The starting design was a 94-residue minibinder directed against Immunity protein 26 from Bacillota.

Target sequence, possibly a single domain of the protein: MSKRIKVGNLYGIPLSNGKFAFGRLMKDAGIAIYSHIGTDINDLPVNEEYQFIVGIYKTDINKDLIYIKNIPFESEELEWPPPSYIYDAISGKYQIYHKGEIYSSCKENCIGLEATAAWHTNHIIDRIMGDDKWGGILKLIDNENNFR

Starting design: MDLKELLEKVNKREGTYKAIAKEAPVPGEDKPNVLFDVLNPEGEVQWSGIISVLDDDTSEEDVVEYVKGIMDKYESGEDVPPNQVGPAFSSVEF

This is the structural model for those sequences.
């Protein structure tokens, strides 16, 4: 079913093992990936527990994901992804992105945040399936080598 | 820095991938970030990255080399990780 890309859209994400992950589209091209994994496309998540929230390329949504329905968020505040960090590999500087704003920061304030990153569907699937070579590196932890 | 001139340098290469760029203001800073999109041959965004030029020691050559390196990886078919990153601000299309 063809649908406009819209905040609150629930998408099915086909996995290589025949199961389905689910993502809920947020503002800022964010996609919240549910902890629930369905045995089929109709085995939908029943709560709002997410395993991770990252950006997704808009072109990938229409190509790779299966629209299910629109579920409006309960409030505007819930439509926004959490803060994410920007690391400039050239300057070595850290910044924080949140709700359309970027401000200077430091590494310590970015610990625990996802990178301000858009993911292609194959990399999202790899992360869901435990084969992630990149996503665990991009989430900043107390380790300096996340951008190798 | 002249963004048009920077893009001319980045795109002065063989290949089918192209870059576009824009400035993104940073509150409290004198200089903006530069946001790059690398476009595939169909004109779709393939990769997005944010590069700060706030450090006086960051040269245009370093920026050009970095973006060209991303484009070269796509031209060669190498895996380009989901890194530094980008079109979160593209939510305007919703």
């Amino acid at each position: 079913m063809s649908k406009r890309i819209k905040v609150g859209n629930l998408y099915g994400i086909p996995l290589s093992n025949g199961k389905f992950a689910f993502g809920r589209l947020m503002k800022d091209a964010g996609i919240a990936i549910y902890s629930h994994i369905g045995t089929d496309i109709n085995d939908l998540p029943v709560n709002e527990e997410y395993q991770f929230i990252v950006g997704i390329y808009k072109t990938d949504i229409n190509k790779d994901l299966i629209y299910i329905k629109n579920i409006p968020f309960e409030s505007e505040e819930l439509e926004w992804p959490p803060p994410s960090y920007i690391y400039d590999a050239i300057s070595g500087k850290y910044q924080i992105y949140h709700k359309g704003e970027i401000y200077s920061s430091c590494k310590e304030n970015c610990i625990g945040l996802e990178a301000t990153a858009a993911w292609h569907t194959n990399h999202i699937i790899d992360r869901i399936m435990g084969d992630d070579k990149w996503g665990g590196i991009l989430k900043l932890i107390d380790n300096e080598n996340n951008f190798r | 820095m002249d963004l048009k001139e920077l893009l001319e340098k980045v795109n002065k290469r063989e290949g089918t991938y192209k870059a576009i760029a824009k400035e993104a203001p940073v509150p409290g800073e004198d200089k903006p970030n530069v946001l790059f999109d690398v476009l595939n041959p169909e004109g779709e965004v393939q990769w997005s990255g944010i590069i700060s030029v706030l450090d006086d020691d960051t040269s245009e050559e370093d920026v050009v080399e970095y973006v060209k390196g991303i484009m070269d990886k796509y031209e060669s078919g190498e895996d380009v990780p989901p890194n530094q990153v980008g079109p979160a601000f593209s939510s305007v299309e919703f």

The binder's third strand lay along the target, with the backbones of Q46, S48 and S52 hydrogen-bonded to target H120, Y57 and D88. Binder I51, T58, V63 and Y66 gathered around target I90. One binder loop reached target I102 and S104, while another set P82 among target W119, H123, W134 and L138. All structures and changes in binding described here were computed, and none was measured.

The first trial, Q46→E + W47→F + I50→V + P87→K, left predicted binding about the same. On the third strand, E46 kept only its backbone bond to target H120, F47 merely grazed target Y57 as the tryptophan had, and the shorter V50 lost target I86. In the loop, K87 left target A118 to rest on Y97 and T116 and bond to the backbone of D28. The pose shifted, and gains and losses may have cancelled. The starting sequence remained the working design, the best so far and the basis for further substitutions.

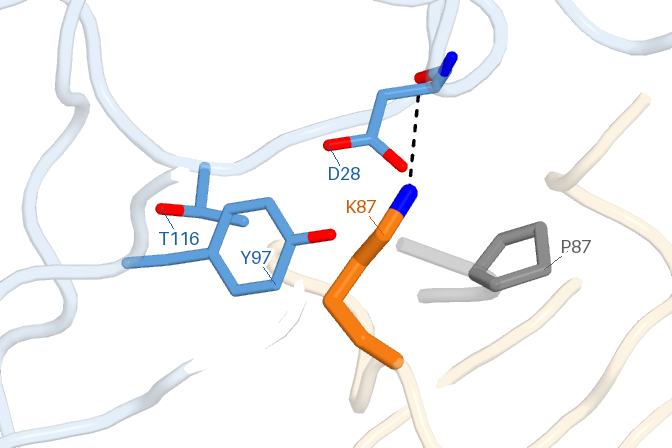
P87→K near target D28, Y97 and T116, with the old binder laid onto the new pose; the old side chain is gray, the new one orange and the target's residues blue. Dashes in these pictures mark polar contacts in a single prediction; the text follows the consensus of the predictions, so the two can differ.

S48→L also came out level in the prediction. The leucine kept this strand position's backbone bond to target Y57 and added packing against that residue, but binder T58 lost contact with target I90.

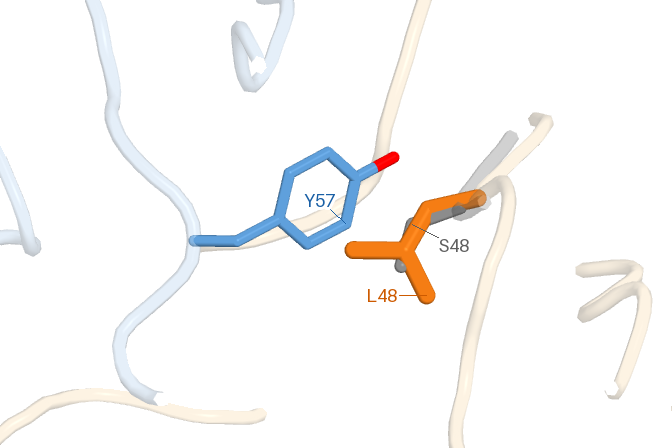
S48→L beside target Y57.

With E29→K + F94→L, no appreciable change in binding was predicted. Loop residue 29 gave up its hydrogen bond to target S104. At the C-terminus, the smaller leucine retained target I5 but exchanged L25 and A29 for K27, suggesting some latitude in how this patch was covered.

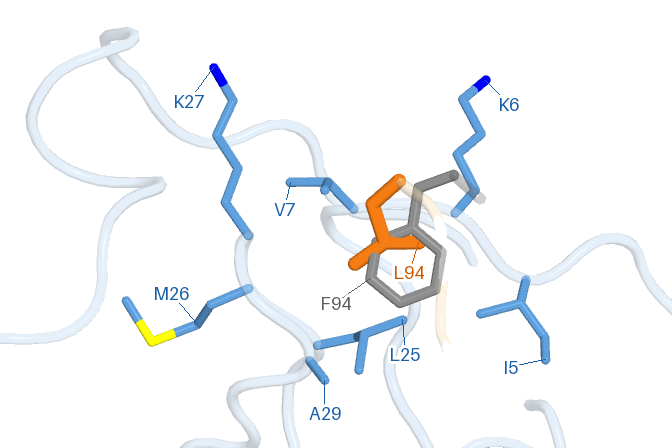
F94→L near target I5, L25, K27 and A29.

Q84→E was expected to bind about as well as the working design. The glutamine had lain against target F147, whereas the glutamate only brushed R148, forming no salt bridge despite the opposite charges. Binder V26 also lost target I102.

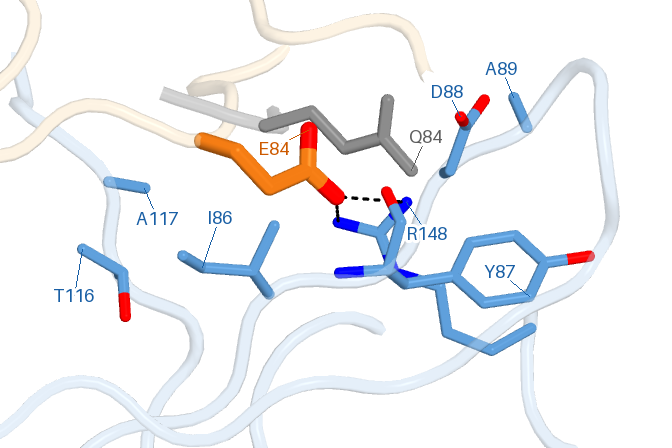
Q84→E with target Y87, D88, T116 and R148 among the residues nearby.

The loop substitutions E44→H + L54→T + D55→S + N83→S made little difference to predicted binding. H44 lost the contact with target T59, and T54 stayed at the margin near target K93. S55 settled against that lysine, and S83 gained a hydrogen bond to target Y57, without net benefit.

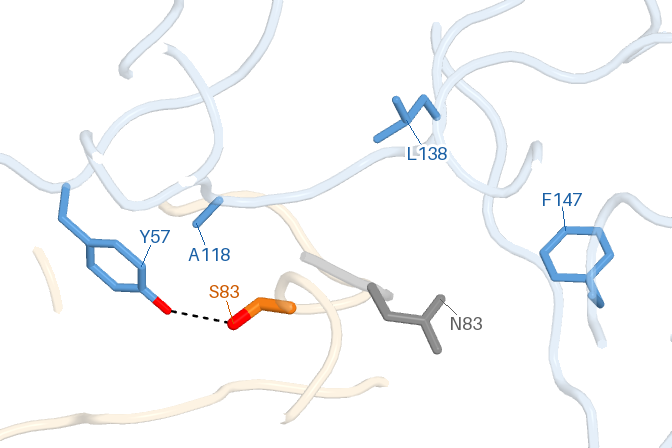
N83→S near target Y57, A118, L138 and F147.

P82→I + F94→H gave a poorer predicted binder, for which no reliable pose emerged. Both original residues had made largely nonpolar contacts, the proline in the pocket of target W119, H123, W134 and L138, and the phenylalanine with target I5, L25 and A29. Either substitution, or both, could have been responsible.

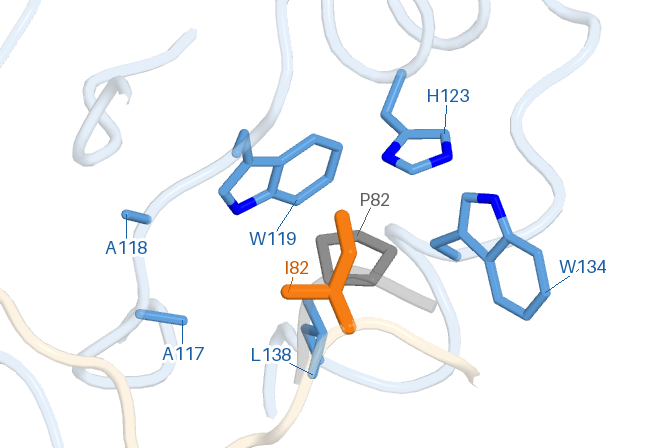
P82→I with target W119, H123, W134 and L138.

E29→R neither strengthened nor weakened predicted binding noticeably. Like the earlier lysine, the arginine scarcely reached target S104, so the glutamate's hydrogen bond appeared dispensable.

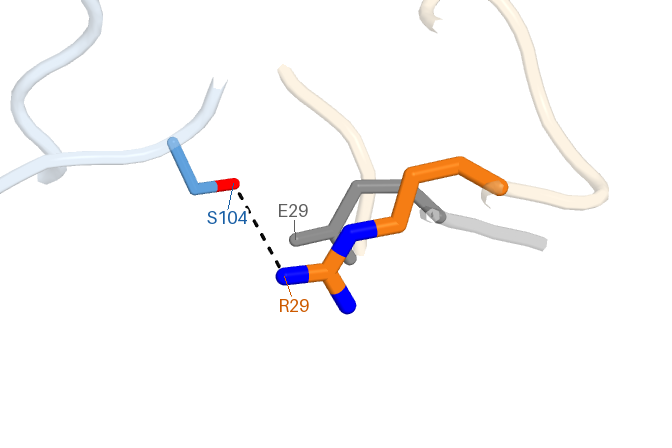
E29→R beside target S104.

V63→I + P82→S + P87→A + F89→M came out behind in the prediction and could not be placed on the target with confidence. Previously, helix residue V63 had touched target I90, P87 had rested on A118, and F89 had skimmed Y97. A small polar serine would plausibly fill the P82 pocket poorly, but its effect was not isolated.

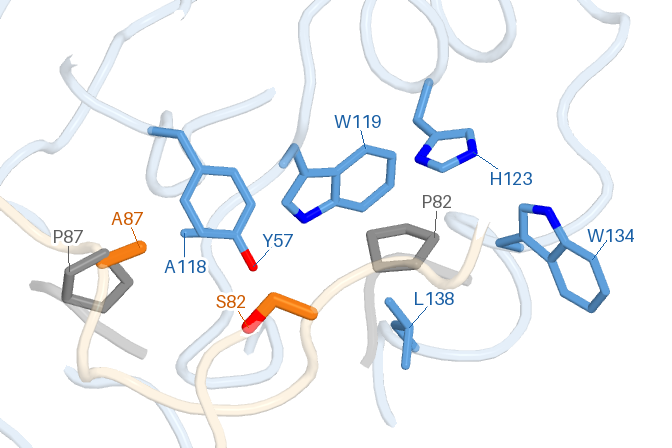
P82→S and P87→A near target A118, W119, H123, W134 and L138, with the variant laid onto the earlier design's pose.

A88→H left the prediction essentially unchanged. The histidine lay against target Y97 just as the alanine had, so the larger loop side chain was accommodated without finding a new partner.

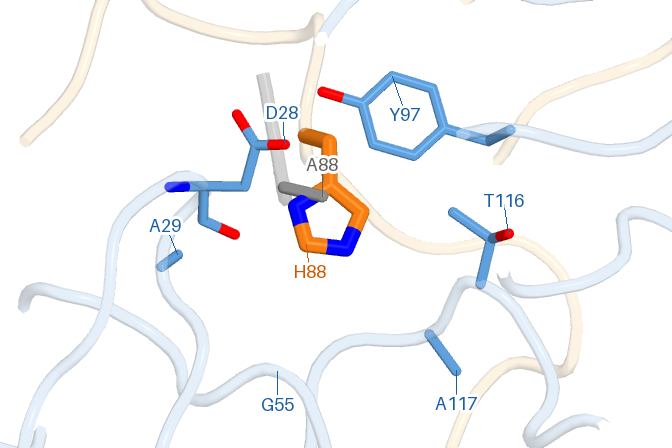
A88→H near target A29, Y97 and T116.

P27→K was predicted to strengthen binding greatly. The loop proline had made only glancing contact with target I102. The lysine formed a salt bridge with target E101, lay against Y103 and made a backbone-to-backbone hydrogen bond with I102, while binder V26 also gained Y103. Proline lacks a backbone NH, so replacing it probably helped the loop pair with this target strand, besides supplying a complementary charge. This variant became the working design.

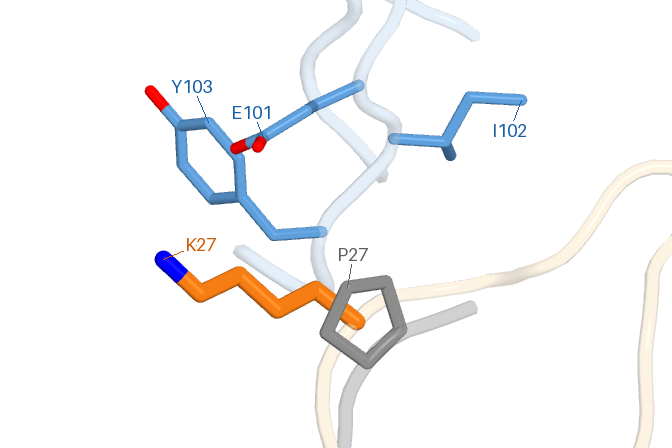
P27→K beside target E101, I102 and Y103.

For W47→E + L54→M, the prediction was weaker binding. Strand residue E47 hydrogen-bonded to target Y57, which the tryptophan had barely reached, and loop residue M54 packed against target K93 and Q95, where the leucine had only brushed K93. These added contacts did not explain the decline. Losing a large aromatic residue may have unsettled the binder's own strand, but the variant was set aside without a clear cause.

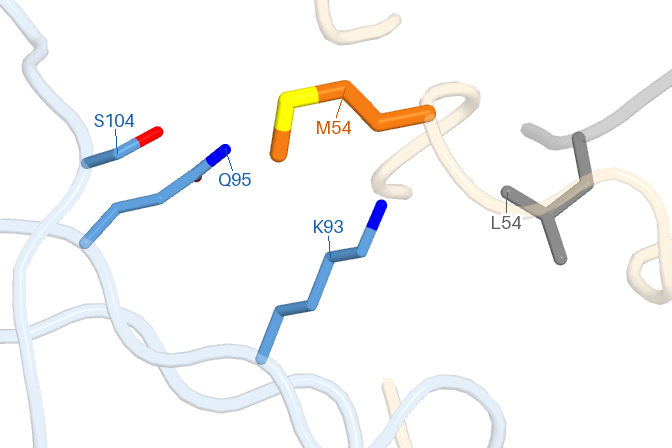
L54→M near target K93, Q95 and S104, with the old binder laid onto the new pose.

Q84→P + V85→S was expected to be a stronger binder and was carried forward. Position 84 had no persistent target contact immediately before or after the change, and S85 lost the valine's packing on target I90. The contacts therefore offered no explanation, although proline may have stiffened this loop in a useful shape.

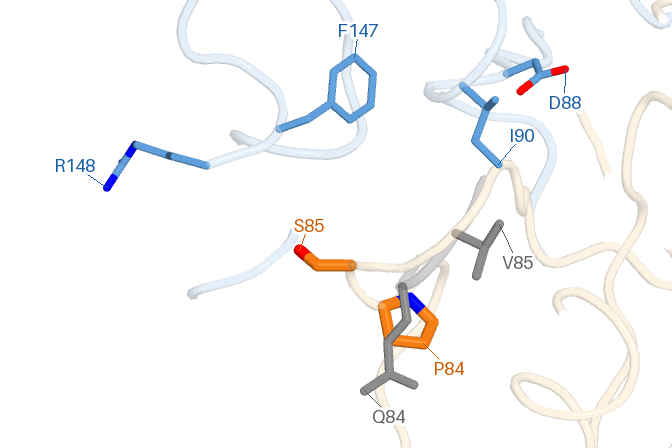
Q84→P and V85→S near target D88, I90, F147 and R148.

I50→T + I51→F + S76→A + A88→P came out ahead in the prediction and became the working design. Neither I51 nor A88 had held a steady contact in the preceding design. Now the larger F51 reached from the third strand to target D88 and I90, and P88 fitted against target A29 and A118. T50 preserved the contact with target I86, while helix position 76 remained without a partner.

Elsewhere, binder Y66 packed on target I90 and P84 formed a backbone bond with target Y87, although Q46 lost its side-chain bond to target H120 and S52 its packing on D88. Better nonpolar coverage was a plausible source of the gain, but no single substitution could be credited.

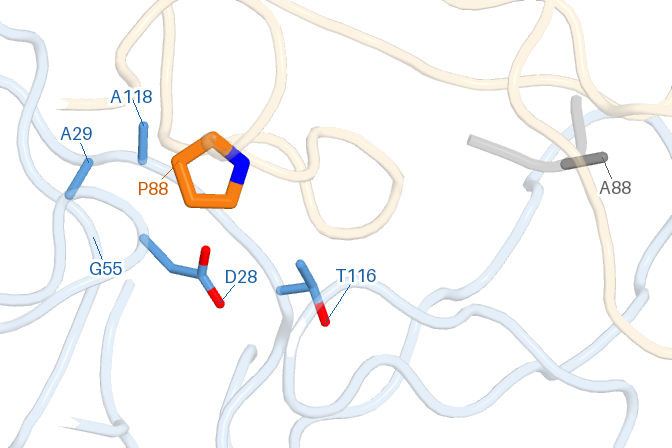
A88→P near target A29, T116 and A118, with the old binder laid onto the new pose.

S52→D + V63→I + Y74→M + P82→D was predicted to bind far worse. D82 only skirted target W134 and I137, abandoning the pocket that proline had filled, as might be expected of a charge facing largely nonpolar walls. D52 kept its backbone bond but lost the serine's other hydrogen bonds, to target D88 and S91, and placed one acidic group near another. In the second helix, I63 retained target I90, and M74 lost a faint contact with H120. Binder E44, D79 and P84 also lost interactions with target K63, H123 and L138, respectively.

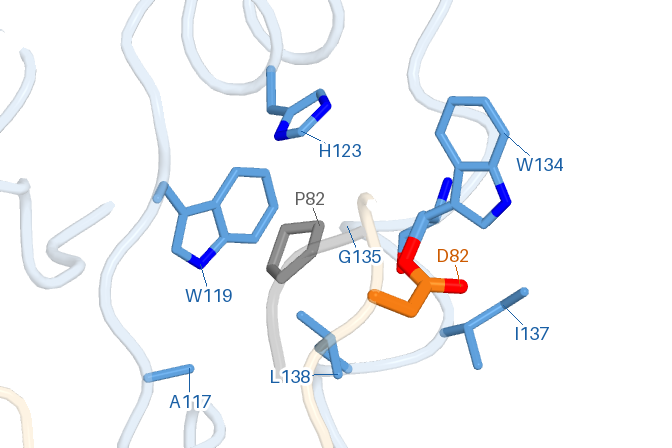
P82→D near target W119, H123, W134, I137 and L138.

E29→R + P82→I + P84→V + F89→L was a much poorer predicted binder. I82 touched the same pocket residues as proline, so occupying the pocket was not sufficient. V84 kept target L138 but lost F147 and the backbone bond to Y87, although binder S85 now bonded to that residue's backbone. R29 again gave up the bond to target S104, L89 lost a marginal contact with target D28, and binder D79 no longer packed on H123. Since E29→R alone had been neutral in an earlier background, a loss of loop shape on removing the prolines was a reasonable, though unproven, explanation.

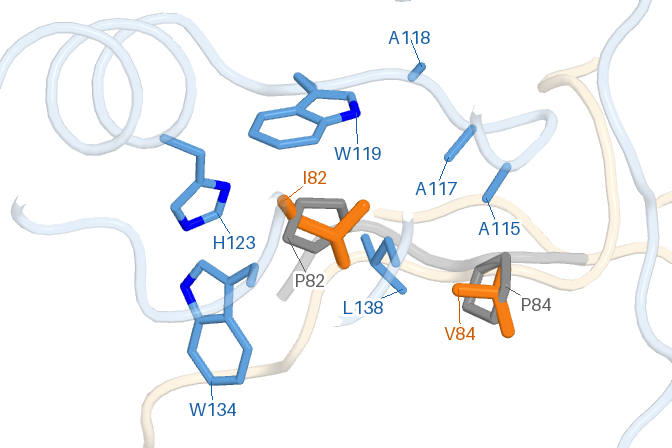
P82→I and P84→V near target A118, W119, H123, W134 and L138.

The best design overall carried P27→K + I50→T + I51→F + S76→A + Q84→P + V85→S + A88→P. It was predicted to bind far better than the start, with a confidently modelled interface.

Final design: MDLKELLEKVNKREGTYKAIAKEAPVKGEDKPNVLFDVLNPEGEVQWSGTFSVLDDDTSEEDVVEYVKGIMDKYEAGEDVPPNPSGPPFSSVEF

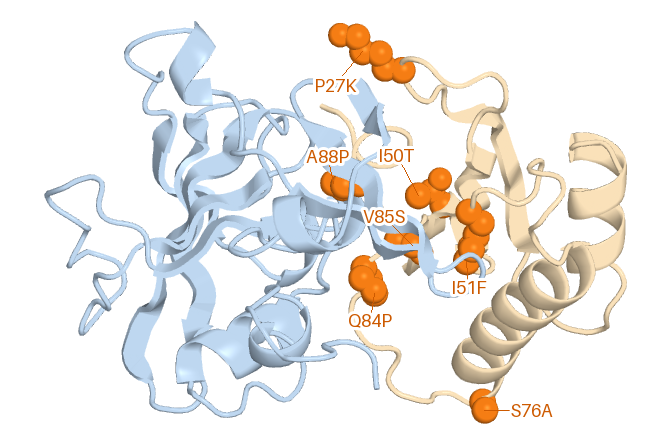
The whole final complex, with the target pale blue, the binder pale orange and side chains that differ from the start as orange spheres.

The predictions favored a binder that combined backbone pairing with close nonpolar packing. The clearest preference was for lysine at binder position 27, with a backbone free to bond to target I102 and a positive charge to meet E101. The third strand and its adjoining loop anchored the backbone at positions 46, 48 and 52, where a small hydroxyl side chain suited target D88 and S91. Hydrophobic residues at 51, 63 and 66 surrounded target I90, and one at 94 covered the patch around target I5. Prolines at 82, 84 and 88 served the surface from target W134 to A118, although their support came from combined substitutions.

Positions 29 and 48 tolerated the changes tried. The predictions argued chiefly against replacing P82, since every variant that did so fell behind, and more tentatively against acidic residues at 47 and 52 or the loss of P84.